# Substitutions in a minibinder against complex I assembly factor 6

The target is NADH dehydrogenase (ubiquinone) complex I, assembly factor 6, from rosids.

Target sequence: MNGASSSLRTAFSYCVQQVRNYDYHHYLCLLELPPNIRKAAFALRAFNVETARAMDVASDPRIGLMRLLWWQEAIDKIYANKVIEHPAAQALSSVISENRISKGWLKRPVEARINDARREVTDIPETIEELEKYAEDTISTLLYMTLQAGGIRSTAADHAASHAGKASGLLLLLRSLPYHASRNRHFCYIPTEVAAKHGLLVKEGGRFEIRLDSRESLCNAVFDMASVANVHLQKARSLAGTVPTEARSVLLPAVPAQVFLDTLSRVHFDVFDPRLARGVLGISPVSYQLKLKWSSWRGKY

Starting binder sequence: MKKTFDTFEEAKAYVGDLIDNGEEIDLSEFEQDTPAVQVLALWGTGDPEMVLSKYPKESREKYLKAYEEQKASK

Here is the predicted structure of the unmutated complex.
């Protein structure tokens, strides 16, 4: 009943469901991809869902870290053609056996998340540049690998993917701030250079902490970070004329990035405003779908 | 007064202009029970199987056929 082909179909179905359930606005982006790239993209995004959520689903941070370490080892097994009992890893193994996807790019999201998971509560990033690096390691790399899975070798596409991924990743960090604040997590996504600029950096007991109770100062800090994300987003779009036609659908994550920026602007950069949680990225699901479909239809991002 | 459209292409062009101009799409301003808007909604969804699964099987084939015919008319 479950042959190799049936087991593999089950693995890809699992990946589609994980992305649909936990990364819905990107699930819709992936549906716009050409068929020859789409399976690989679902496997890569399911991998992202698994590694991004490893700490969130664990009641104990050490269990979350163990799941990330498991993925680190799983990548080595995938490239060694060893048996793995996880559906997303099985789908990735199939994709990698058919496509030239860089092992180094696949390892970067896991390494970045392991490093983030090991941070002390007082070990806050100093600069926006550190967050840009994290965004590239966790999000831009997914775009690089999706291009590789499509056989797209273009410096322009890679350049646009770097910027689109940094924009998407920085905005994800801002969007997740209320969640982390509610859980008193050790990682704060406002770097100390930005926090200090807006009077949010507090020294207590020889440690630095970031105040999240000064609403106006927080909105100003969020504005500074969103401005950096917007620079990346607009740079990715300015490169569109040089990006090959076949690569443009891979860059569609620029669409939800713009949607979130627009919604964030409407609430005056208050990340705690409940309007941000309505629908998809703060707009109706049909409006999001139409915006995405319109961009895709025109071969734009 | 709710906006109506004779064809899917008219509805698509109207929405496309809103998007290109950076304007919001206010769905409450559209007459929802017209073929043009129903086909527009199906076109906009990236997951038409999920949307169509909520209709009887006979209706699914009809709407999919209408959707494909409206796409082909561009």

All structures and binding effects described here are computed predictions rather than measurements.

## The helices facing the target's tryptophans

Step 1 introduces G16A/D20R into binder helix 1. G16 only grazes target W294, whereas D20 lies against that ring, hydrogen-bonds to it and forms a salt bridge with target R298. Predicted affinity decreases, and the starting design remains the parent sequence. The variant has no reliable pose, but an arginine facing R298 would plausibly turn attraction into repulsion.

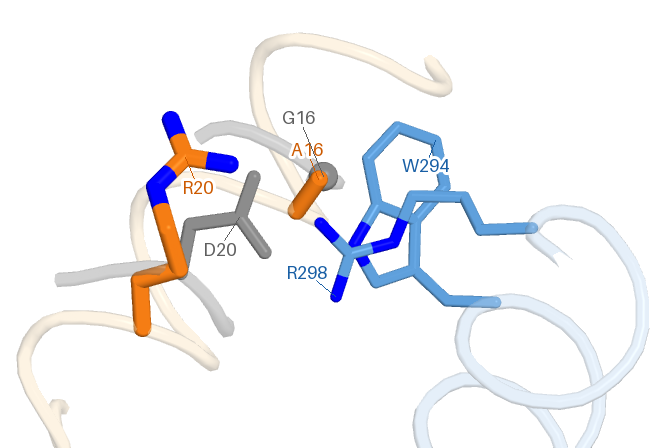
G16A/D20R is laid onto the parent pose near target W294 and R298, with old side chains gray, new ones orange and target residues blue. In every panel, a dashed line is a polar contact in that particular model; only those that persist from model to model count as bonds in the text.

Step 2 makes W43L/G44I in helix 2. Binder W43 rests against target L290, K293, W294 and W297, while G44 lightly touches target Q289, L290 and K293. The pair is computed to be unfavorable and is dropped. Its contacts are uncertain; leucine may cover too little of the indole's broad footprint, and isoleucine may crowd the glycine site.

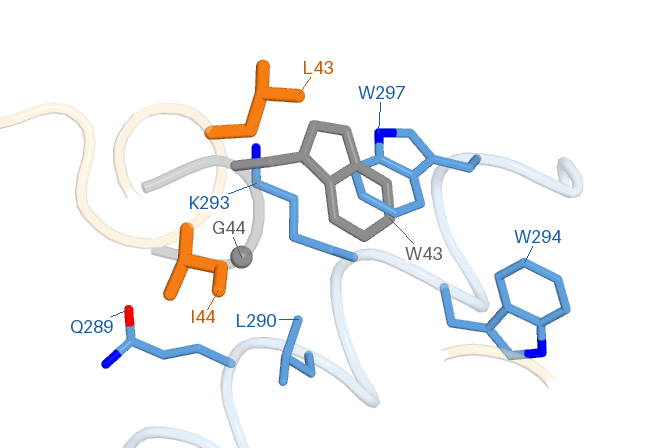
W43L/G44I is shown with target Q289, L290, K293, W294 and W297.

## Binder positions 20 and 47 and the target's arginines

Step 3, D20V/D47V, replaces two binder aspartates. D20 engages target W294 and R298, and the loop residue D47 forms a salt bridge with target R20 and a hydrogen bond with target Y27. Predicted affinity decreases, so neither substitution is kept. No dependable pose emerges, though valine cannot reproduce the polar interactions of either aspartate.

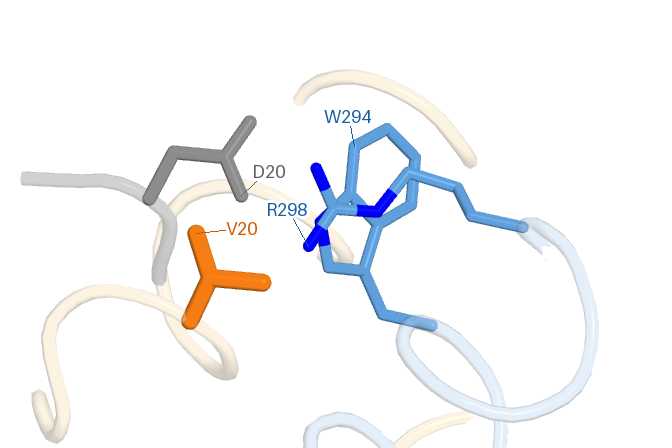
D20V is overlaid on the parent pose beside target W294 and R298.

Step 4, D47N/S53P, changes the binder loops on either side of helix 3. D47 contacts target R20 and Y27, while S53 has no persistent partner on the target. The pair is computed to be favorable, and this variant becomes the parent sequence. Neither N47 nor P53 holds a target contact. Elsewhere, binder I25 gains packing against target K291 and binder T45 against target Q289, while I25 stops packing on target S287 and L290, and binder V15 leaves L290. The contacts do not clearly explain the gain. Proline may stiffen its loop, but the two substitutions are not separated.

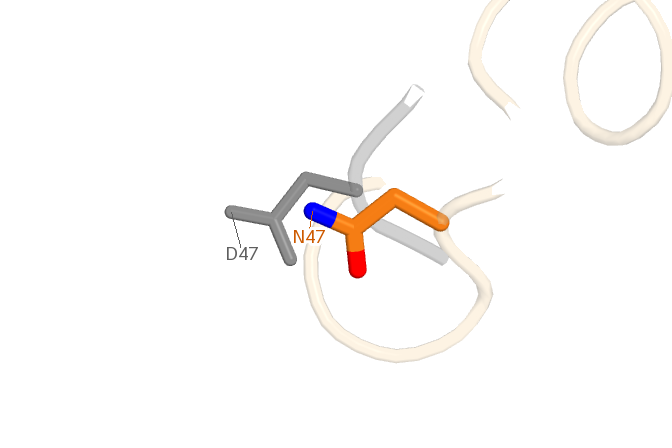
D47N is shown with the old binder laid onto the new pose and no target residue near enough to draw.

Step 5 tests D20N/L40F. Binder D20 still engages target W294 and R298, and L40 in helix 2 sits against target L290. Predicted affinity decreases sharply, and the parent sequence stands. The binder cannot be placed with confidence. Asparagine keeps aspartate's size but lacks the charge for a salt bridge, and phenylalanine may be too bulky beside L290.

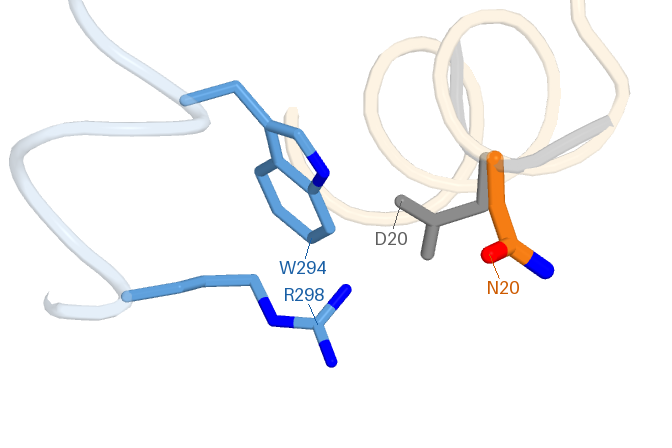
D20N is superposed on the parent pose with target W294 and R298.

## Helices 1 and 2 and their connecting loop

In step 6, G16M/T45Q lengthens two binder residues: G16, which brushes target W294, and T45, which leans on target Q289. The result is computed to be strongly unfavorable and is discarded. Without a trustworthy pose the cause is tentative: methionine may not fit beside W294, or flexible glutamine may lose threonine's compact contact.

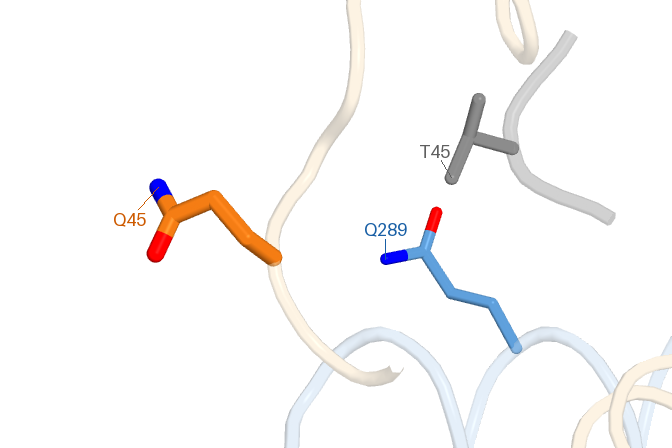
T45Q is laid onto the parent pose next to target Q289.

Step 7 is K12R/E24K. Binder K12 in helix 1 lies along target W294 and W297, and the loop residue E24 touches target R266 and forms a salt bridge with it. A large decrease in predicted affinity leaves the parent sequence unchanged. The new contacts are unresolved. Lysine at 24 could repel R266, while arginine at 12 keeps the charge but may fit the rings differently.

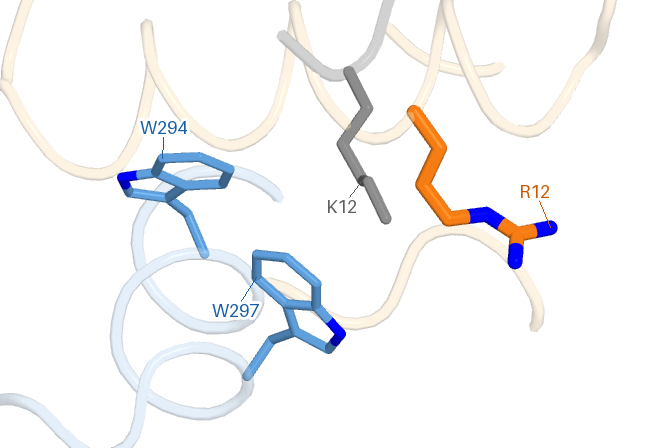
K12R is overlaid on the parent pose with target W294 and W297.

Step 8 makes E24L/L27R in the same loop, where binder E24 pairs with target R266 and binder L27 contacts target V286. The combination is computed to be highly unfavorable and is set aside. No pose is well defined. Leucine cannot make the salt bridge, and arginine would bring a charge to a nonpolar contact, so either could contribute.

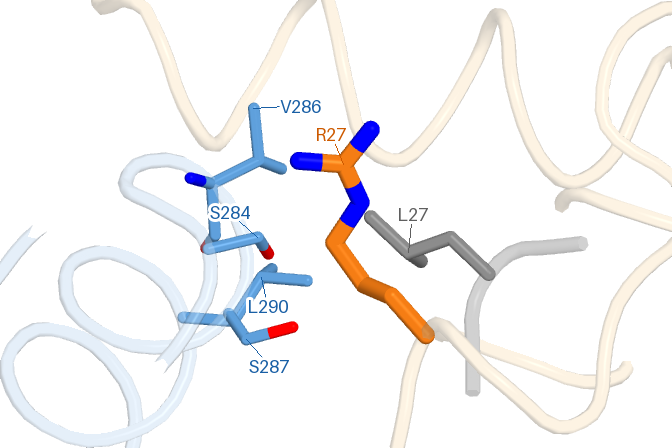
L27R is placed on the parent pose among target S284, V286, S287 and L290.

Step 9 introduces E23Q/L40Y. Binder E23 only skims target K291, while L40 meets target L290. Predicted affinity decreases greatly, and the variant is not retained. Its placement is uncertain, but both aromatic replacements of L40 accompany large losses, suggesting limited room there, although neither is tested alone.

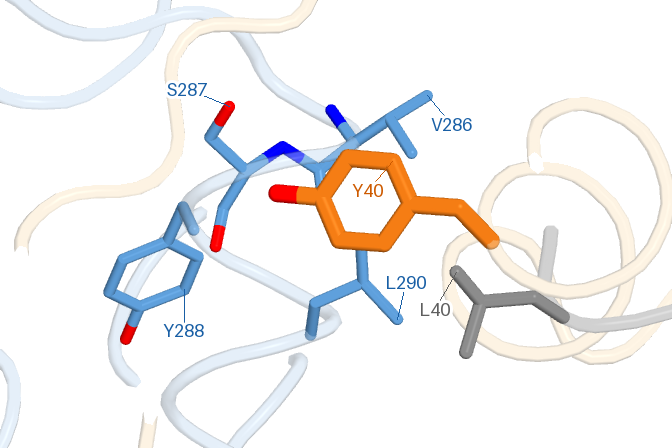
L40Y is superposed on the parent pose with target V286, S287, Y288 and L290.

## The surface around target Q289 and K293

Step 10, G44I/S59D, alters the binder glycine bordering target Q289, L290 and K293, together with a helix 4 serine that has no lasting target contact. This is computed to be strongly unfavorable, and the parent sequence is kept. The complex is not confidently modelled. As in step 2, a branched side chain at 44 may prevent helix 2 from approaching closely.

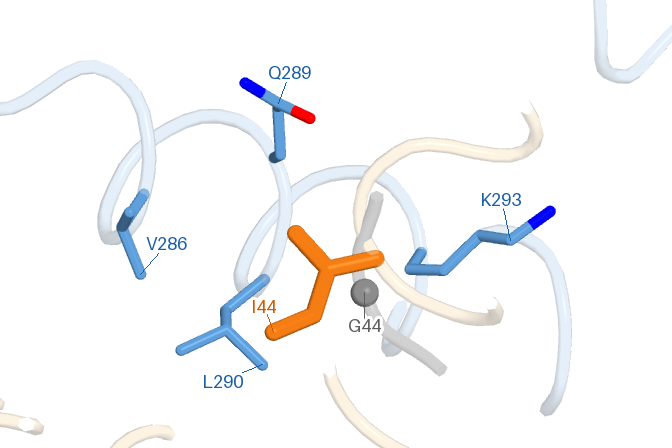
G44I is shown with target V286, Q289, L290 and K293.

Step 11 tests K12Y/I25L. Binder K12 contacts target W294 and W297, while I25 touches target K291 and makes a backbone hydrogen bond to target S287. Predicted affinity decreases steeply, and both substitutions are dropped. No reliable contacts can be assigned. Leucine could keep the backbone bond, but its different branching may shift the loop; tyrosine may also fit the tryptophans less readily than flexible lysine.

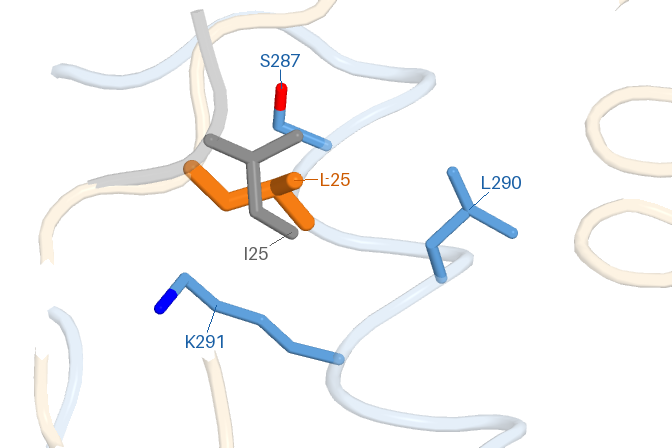
I25L appears beside target S287, L290 and K291.

Step 12, K12A/G44S, shortens the binder lysine on target W294 and W297 and adds a small side chain near target Q289, L290 and K293. The variant is computed to be markedly unfavorable and is discarded. Its binding mode is unclear. Alanine probably forfeits the lysine's packing, and even serine may be too large at 44.

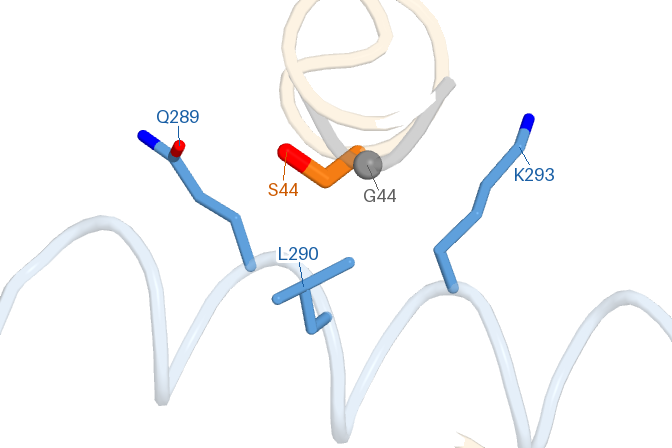
G44S is drawn with target Q289, L290 and K293.

## The helical faces and outlying loops

Step 13 makes D20S/W43M. Binder D20 links target W294 and R298, and W43 spans target L290, K293, W294 and W297. Predicted affinity decreases substantially, so the parent sequence stays. No convincing pose is found. Serine lacks the charge and methionine the broad ring, which likely weakens two contacts with W294 at once.

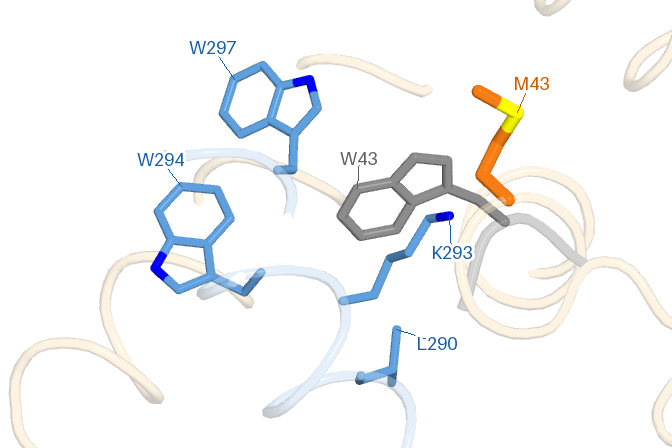
W43M is laid onto the parent pose with target L290, K293, W294 and W297.

Step 14, N47D/P56S, changes two binder loop residues, neither in sustained contact with the target. Predicted affinity increases greatly, and the variant becomes the parent sequence. Neither D47 nor S56 makes a stable target contact, so the restored aspartate does not regain its original partners and direct contacts do not explain the result. Altered loop conformation or longer-range electrostatics may contribute.

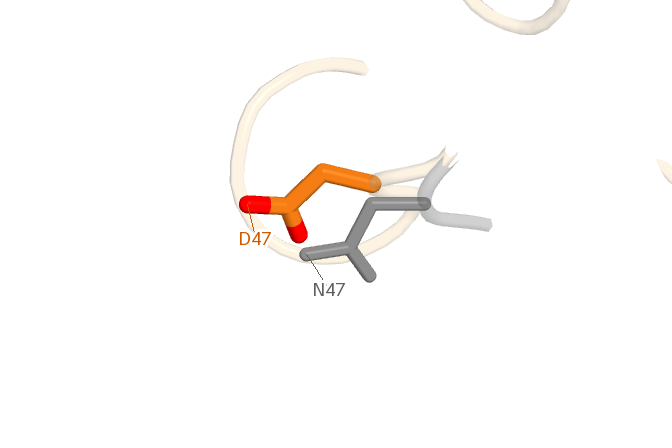
N47D is shown with no target residue close enough to draw.

Step 15 introduces G16I/A41W at two small binder residues, G16 just touching target W294 and A41 just touching target V286. The pair is computed to be very unfavorable and is not carried forward. The pose is indeterminate. These light contacts may mark tight spaces rather than empty pockets, consistent with the losses in every variant that enlarges G16.

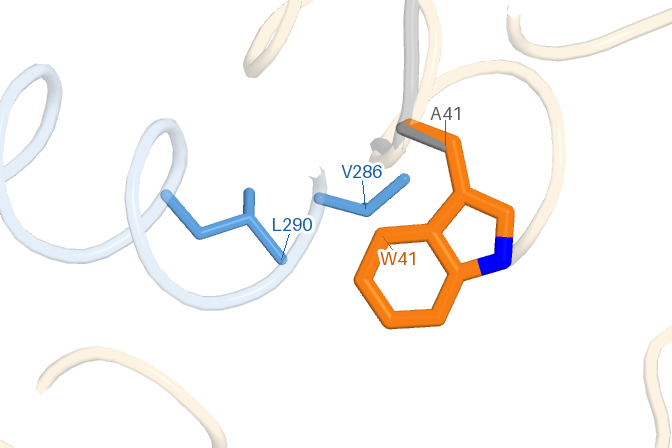
A41W is overlaid on the parent pose near target V286 and L290.

## The interface as a whole

The best design is the product of step 14: MKKTFDTFEEAKAYVGDLIDNGEEIDLSEFEQDTPAVQVLALWGTGDPEMVLPKYSKESREKYLKAYEEQKASK

Its predicted affinity is far higher than that of the start, and its interface is modelled with confidence. Because position 47 returns to aspartate, the net change is S53P/P56S. The overall gain therefore belongs to this pair, probably acting indirectly, since neither residue steadily touches the target.

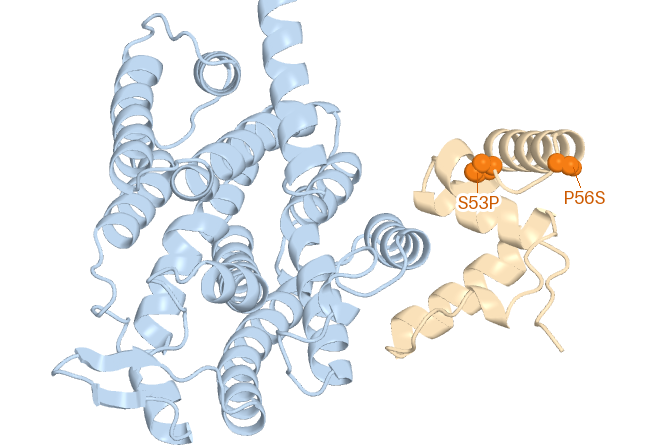
The final complex is shown with the target pale blue, the binder pale orange and the side chains that differ from the start as orange spheres.

The predictions favor a binder that covers the target's helical surface from P285 to R298. Around target W294, they favor a broad aromatic at binder W43, a long flexible side chain at K12, an aliphatic one at I19, and an acid at D20 that also pairs with target R298. Binder L27 and L40 supply medium-sized nonpolar packing on target L290, and binder I25 touches target K291 while its backbone bonds to target S287. Compact binder T45 meets target V286 and Q289, and nonpolar binder M50 rests on target P285.

Since all substitutions come in pairs, single-position preferences remain inferences. The predictions disfavor enlarging binder G16, A41 or G44, placing an aromatic at 40 or a charge at 27, shrinking W43, and removing the acid at 20. Variants lacking E24 also fare poorly, although its salt bridge is absent from the final interface. What the predictions favor is keeping the central contact residues and varying the loop beyond helix 3.